Designing a minibinder against Enhancer of rudimentary homolog

The target is Enhancer of rudimentary homolog from Neocellia: MSHTILLLQPCADPNSRTYCDYETVSEAIEGVCRIYEEELRRHNPTLPTITYDVSQLFDYIDQFTDFCCLVHQPSTNTYAPQTKIWVKEKVYQLLKRAAGISSEQDLYRREECMPTTRGAGDRARNQSTDRKGQGGQRRTM

The starting design is a 67-residue minibinder: MTLRIKLDKKGKGLWVYYDEETKEWILEAYDEDGNKHEYTPSEEDYRYTFERDKEDGALIAIIEELQ

Here is the predicted structure of the unmutated complex.
Amino acid sequence: MSHTILLLQPCADPNSRTYCDYETVSEAIEGVCRIYEEELRRHNPTLPTITYDVSQLFDYIDQFTDFCCLVHQPSTNTYAPQTKIWVKEKVYQLLKRAAGISSEQDLYRREECMPTTRGAGDRARNQSTDRKGQGGQRRTM
Amino acid sequence: MTLRIKLDKKGKGLWVYYDEETKEWILEAYDEDGNKHEYTPSEEDYRYTFERDKEDGALIAIIEELQ
Repeated sequence: MSHTILLLQPCADPNSRTYCDYETVSEAIEGVCRIYEEELRRHNPTLPTITYDVSQLFDYIDQFTDFCCLVHQPSTNTYAPQTKIWVKEKVYQLLKRAAGISSEQDLYRREECMPTTRGAGDRARNQSTDRKGQGGQRRTM
Repeated sequence: MTLRIKLDKKGKGLWVYYDEETKEWILEAYDEDGNKHEYTPSEEDYRYTFERDKEDGALIAIIEELQ
């Protein structure tokens, strides 16, 4: 519904700037997660799955020299810029909703494979145990 | 006045950032001659939209100065 453009500058070099765009806000927020997941996969190429806490993704976002997005506003037919703080909130809501949590199992995770705990090793994660749980949110690729 | 800026994947034609000193968003656009144009997206003087180039899928920023 709302065309969304991510504007990213990973490091101080302006030539590091890039952008990606998506048809909806939800797709853009999932895209933010995939950007980090691809980075994790590059550093852990032999793992069948990767698991991370949401705080690790937030720290990753904070390392960017610039990280924001433009969201189409149909009512005015222009774009509204949004900070990385807004993006982080959307990521948090996405992960909370995807886990369907509402109880004492508040360990909110985004899972593409089935990890069971933050930081704990299992068969799906025995190639890597680099997770440290923060904020009770985790995502597995 | 209307500017049309095609973005490459490095974002050389257009960039948006938040200026901590002024507490405002700044849109920077570079025309074909390399001249920099600065806009404040929150102001009613300007409107910007994007179109997709049919040939390579890149975004084209359309910045329209309003009267």

Every structure and every effect on binding described here is a computer prediction, with nothing measured.

The first step, L59A, is expected to hurt binding badly. In the starting design, Leu59 sits on the binder's sixth strand, nestles against the target's His3, Ile5, Tyr19 and Asp21, and makes a backbone hydrogen bond to that tyrosine. With alanine, the binder cannot be placed reliably. A methyl group is probably too small to fill the leucine's space. The start remains the running best.

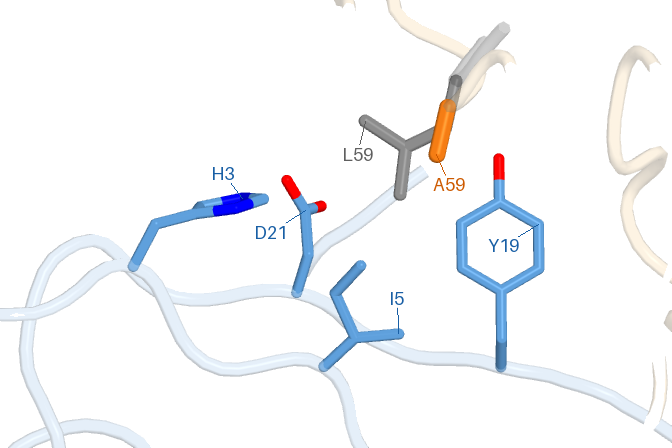
L59A is shown with the old side chain in gray, the new one in orange, and target His3, Ile5, Tyr19 and Asp21 in blue. Only one of the repeated predictions is pictured each time, with dashes for its possible hydrogen bonds; a bond that most other predictions lack is treated as absent in the text.

Y17F+F50M is also expected to hurt a great deal. Binder position 17, on the second strand, only grazes target Asp66 with either ring. Phe50, on the fifth strand, lies across the target's Ile5, Leu70 and Tyr79, and methionine loses Leu70. A flexible chain may cover this hydrophobic patch less well than a flat ring, though the two edits are not separated.

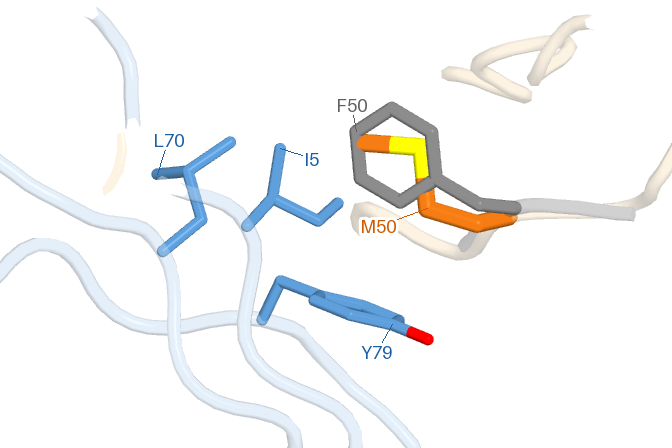
F50M is shown beside target Ile5, Leu70 and Tyr79.

For L7Y+F50M, the expectation is again severe harm. The binder's Leu7, in a loop, normally rests against target Tyr19, but this variant gives no trustworthy arrangement from which to read new contacts. F50M is common to this loss and the previous one, which makes it a suspect without clearing the bulkier tyrosine.

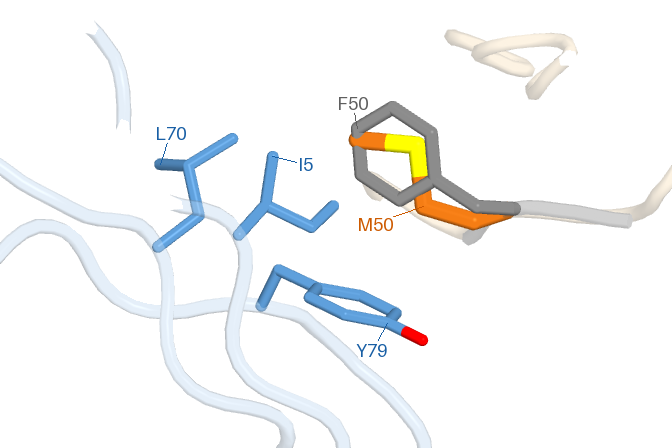
The F50M edit of this pair appears with target Ile5, Leu70 and Tyr79.

Y17W is expected to make little difference. Tryptophan brushes target Asp66 as lightly as tyrosine does, while binder Val16 picks up target Cys68. The position seems tolerant of a different ring, which points further toward methionine as the trouble in Y17F+F50M. The edit is not kept.

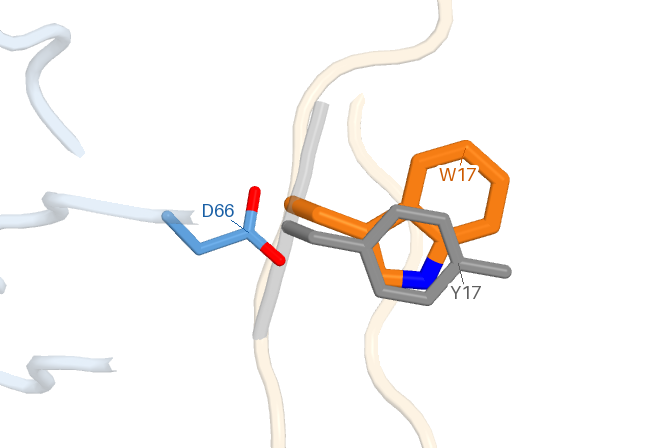
Y17W is shown next to target Asp66.

R52K, on the fifth strand, leaves predicted binding about the same. Lysine preserves the salt bridge to target Asp21, although binder Leu59 loses touch with target His3. Either positive side chain appears to serve, and the running best keeps arginine.

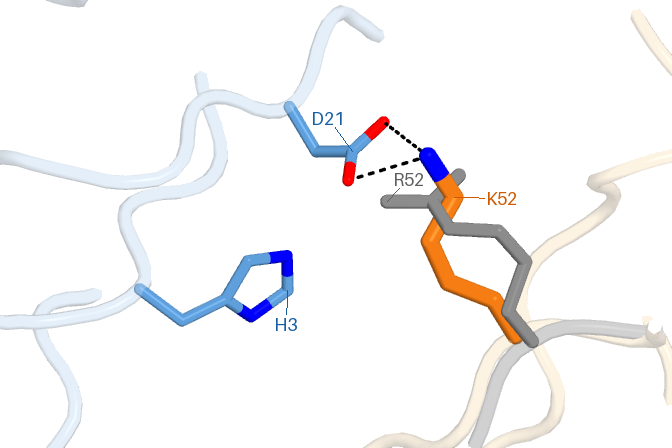
R52K is shown with target His3 and Asp21.

The next step, K10T+F50W, is expected to hurt substantially. Binder loop position 10 stays at the fringe of the interface. Tryptophan at 50 retains target Leu70 and Tyr79 but loses Ile5. Some new contacts form elsewhere, yet the hydrogen bonds from binder Trp15 to target Asp66 and from binder Tyr48 to target Thr78 disappear. The larger ring may be forcing the binder to sit differently.

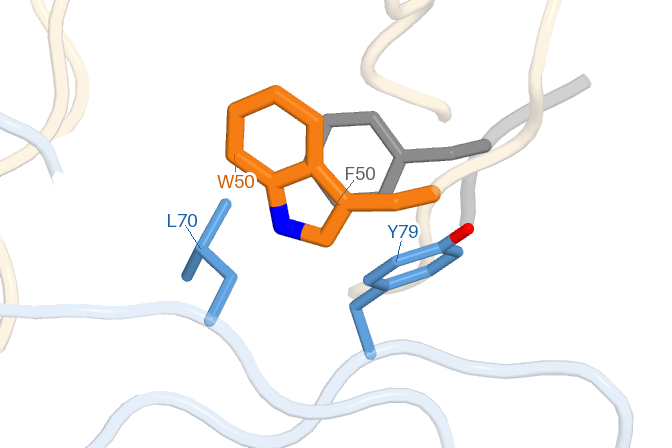
F50W is shown with target Leu70 and Tyr79, with the old binder overlaid on the new pose.

K9R+K10L is expected to be roughly neutral. Binder Lys9 makes a backbone hydrogen bond to target Thr18, whereas arginine merely skims target Asn15 and Arg17. Leucine at 10 is peripheral, like the lysine before it. That hydrogen bond seems dispensable in this setting, but the pair offers no gain and is dropped.

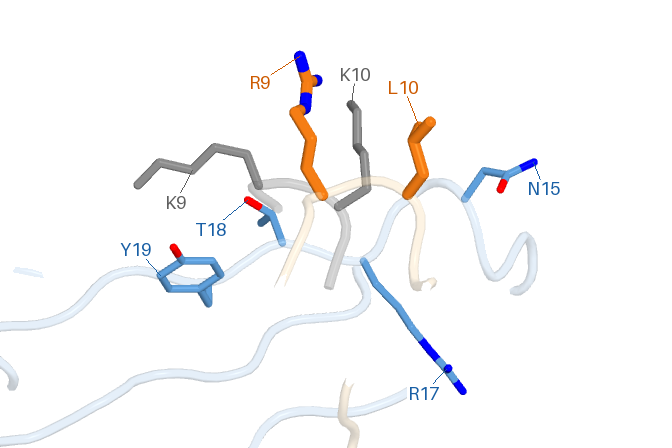
K9R+K10L is shown near target Asn15, Arg17, Thr18 and Tyr19.

No appreciable change is expected from W25L+Y48I either. On the binder's third strand, leucine keeps the contacts of Trp25 with target Pro81 and Thr83 and gives up Cys68 and Gln82, with binder Val16 now reaching that cysteine. On the fifth strand, Ile48 still leans on target Tyr79 and hydrogen bonds to it and to Thr78. These bonds use the backbone, which may explain why the side chain can vary. Neither edit is retained.

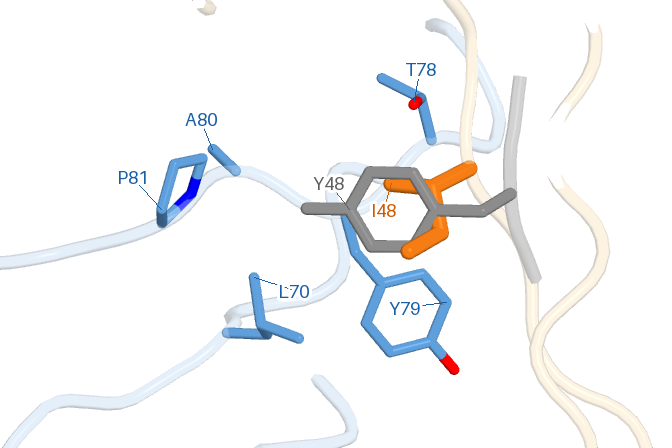
Y48I is shown alongside target Leu70, Thr78, Tyr79, Ala80 and Pro81.

K10T alone is expected neither to help nor to hurt. A glancing contact becomes a main-chain hydrogen bond with target Thr18, to no evident benefit, so the start is still the running best. Since threonine is harmless by itself, the loss with K10T+F50W most likely comes from the tryptophan.

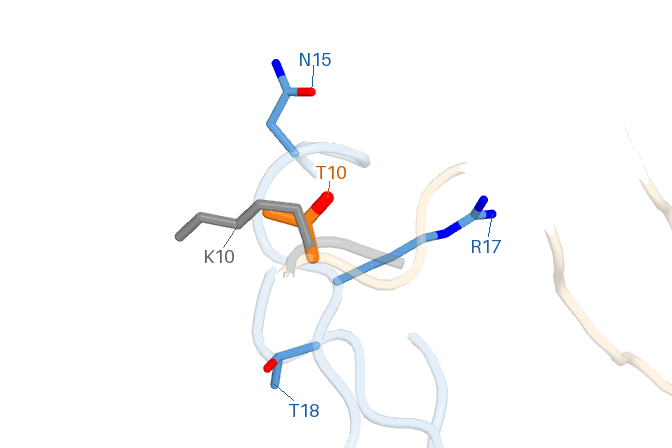
K10T is shown with target Asn15, Arg17 and Thr18.

V16S is expected to hurt. Val16, on the binder's second strand, fits against the target's Leu7 and Leu70, and serine makes only faint contact there. A small polar group is presumably a poor partner for these leucines, and a new contact between binder Lys9 and target Tyr19 does not make up for it.

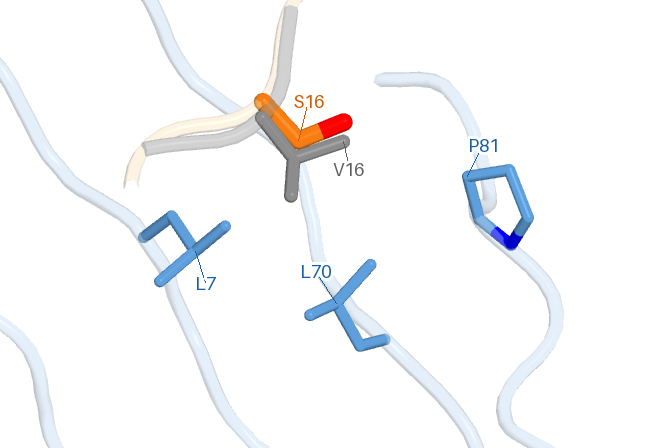
V16S is shown facing target Leu7, Leu70 and Pro81.

The loop edit D8L is likewise expected to hurt. Neither side chain does more than graze target Tyr19. Elsewhere, binder Gly11 gains a main-chain hydrogen bond with target Arg17, while binder Tyr48 loses its bond to target Thr78. The local contacts do not explain the result, though a change in loop shape is possible.

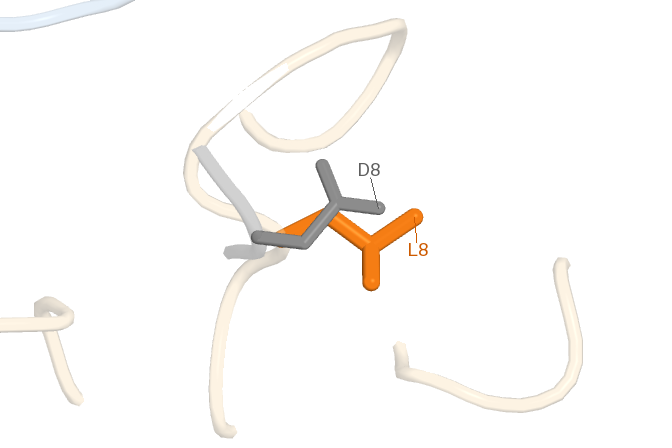
D8L is shown with no target residue close enough to draw.

With G11E+V16F, binding is expected to suffer. Glutamate brings the binder loop against target Arg17, phenylalanine keeps target Leu7 and Leu70 and adds Pro81, and binder Thr49 gains hydrogen bonds to target Asn77. Extra contacts thus need not make a better design. The ring may be too bulky or the carboxylate costly to shield from water, but neither edit is isolated.

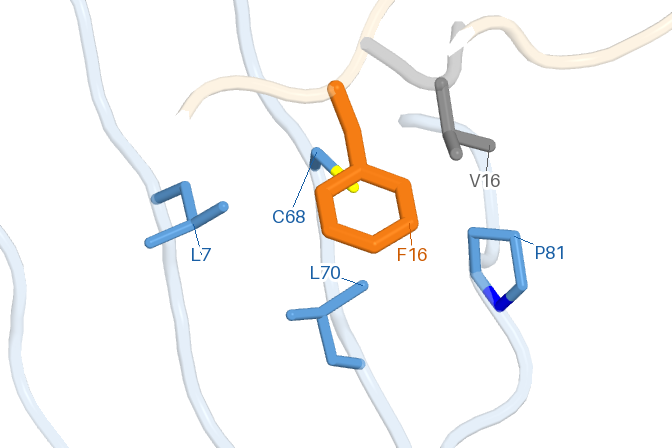
V16F is shown among target Leu7, Cys68, Leu70 and Pro81.

G11I+T49N is expected to help greatly. Where binder Gly11 hardly reaches target Arg17, isoleucine makes a main-chain hydrogen bond with it and lies along Arg17, Thr18 and Tyr19. The binder's Leu7 also gains a backbone hydrogen bond to target Tyr19. On the fifth strand, Asn49 replaces threonine's packing against target Asn77 with a hydrogen bond. A branched hydrophobic residue plausibly steadies the loop against the target's strand, although the credit belongs to the pair. This becomes the running best, and both edits carry forward.

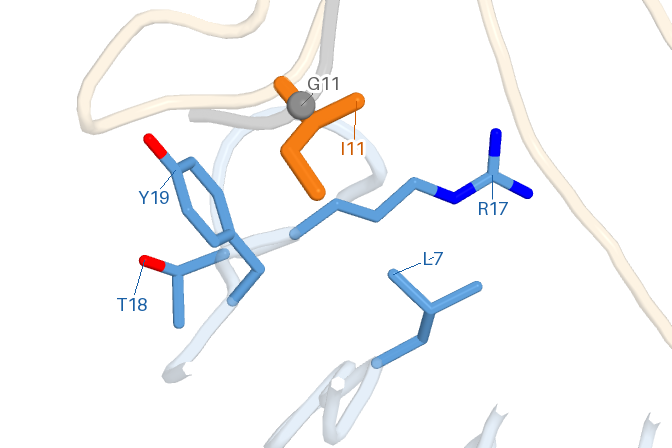
G11I is shown with target Leu7, Arg17, Thr18 and Tyr19.

Adding L14F is expected to help further. Neither leucine nor phenylalanine at this second-strand position has a lasting contact with the target, so the interface offers no direct explanation. The ring might brace the binder's own fold near Trp15 and Val16. The edit joins the running best.

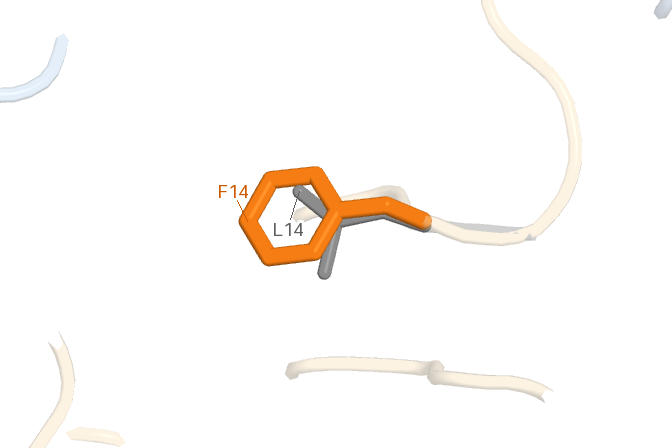
L14F is shown with no target residue near enough to include.

On that background, L7I is expected to hurt sharply. Both isomers in the binder's loop rest against target Tyr19, so the contacts do not account for the loss. Isoleucine branches closer to the backbone and may disfavor the conformation this loop needs. Leucine stays.

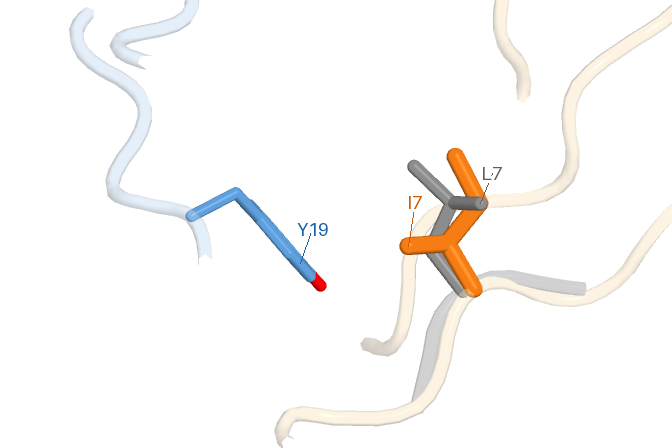
L7I is shown against target Tyr19.

W15F+W25M is expected to hurt severely. Trp15, on the binder's second strand, spans the target's Leu7, Leu8, Gln9, Arg17 and Asp66 and hydrogen bonds to the aspartate. Phenylalanine, smaller and without the indole NH, keeps only Arg17. Methionine at binder position 25 loses target Gln82 but retains Cys68, Pro81 and Thr83. Given the earlier tolerance of leucine there, W15F is the likelier cause, though it is not tested alone. The running best is unchanged.

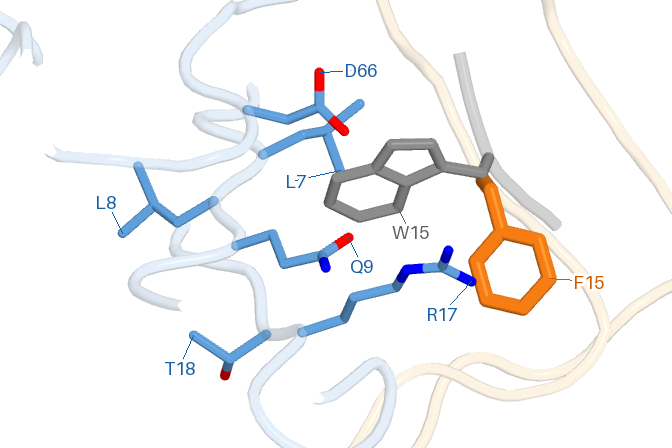
W15F is shown with target Leu7, Leu8, Gln9, Arg17, Thr18 and Asp66.

The best design overall carries G11I+L14F+T49N. It has a confidently modelled interface and is predicted to bind far better than the start.

Its sequence is: MTLRIKLDKKIKGFWVYYDEETKEWILEAYDEDGNKHEYTPSEEDYRYNFERDKEDGALIAIIEELQ

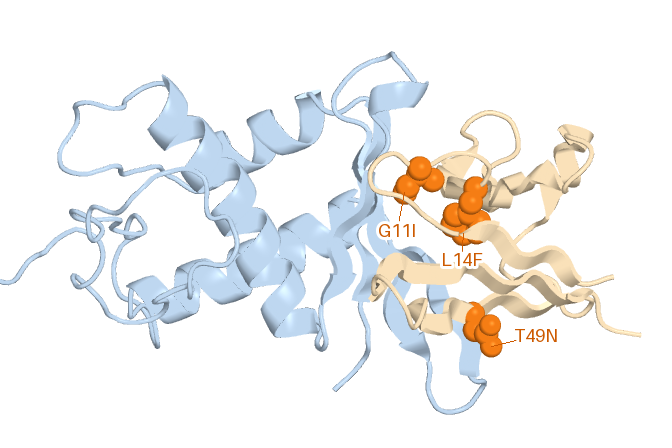
The whole final complex is shown with the target in pale blue, the binder in pale orange, and the side chains changed by G11I+L14F+T49N as orange spheres.

For this target, the predictions favor closely sized hydrophobic side chains laid over its strands. Binder Leu59 covers target Ile5 and Tyr19, binder Phe50 covers target Ile5, Leu70 and Tyr79, and binder Val16 meets target Leu7 and Leu70. Binder Trp15 supplies both a broad ring and a hydrogen bond to target Asp66. Along target Arg17 to Tyr19, the favored binder loop has leucine at 7 and isoleucine at 11, the latter tested together with asparagine at 49. Phenylalanine is preferred at binder position 14, despite making no steady target contact.

There is more freedom at binder positions 9, 10, 17, 25 and 48, and either arginine or lysine at 52 can pair with target Asp21. The predictions argue against shrinking the binder's Leu59, putting serine at 16, moving the branch point of its Leu7 or replacing its Asp8 with leucine. On the evidence of paired edits, they also disfavor methionine or tryptophan at 50, phenylalanine at 15, and glutamate at 11 combined with phenylalanine at 16.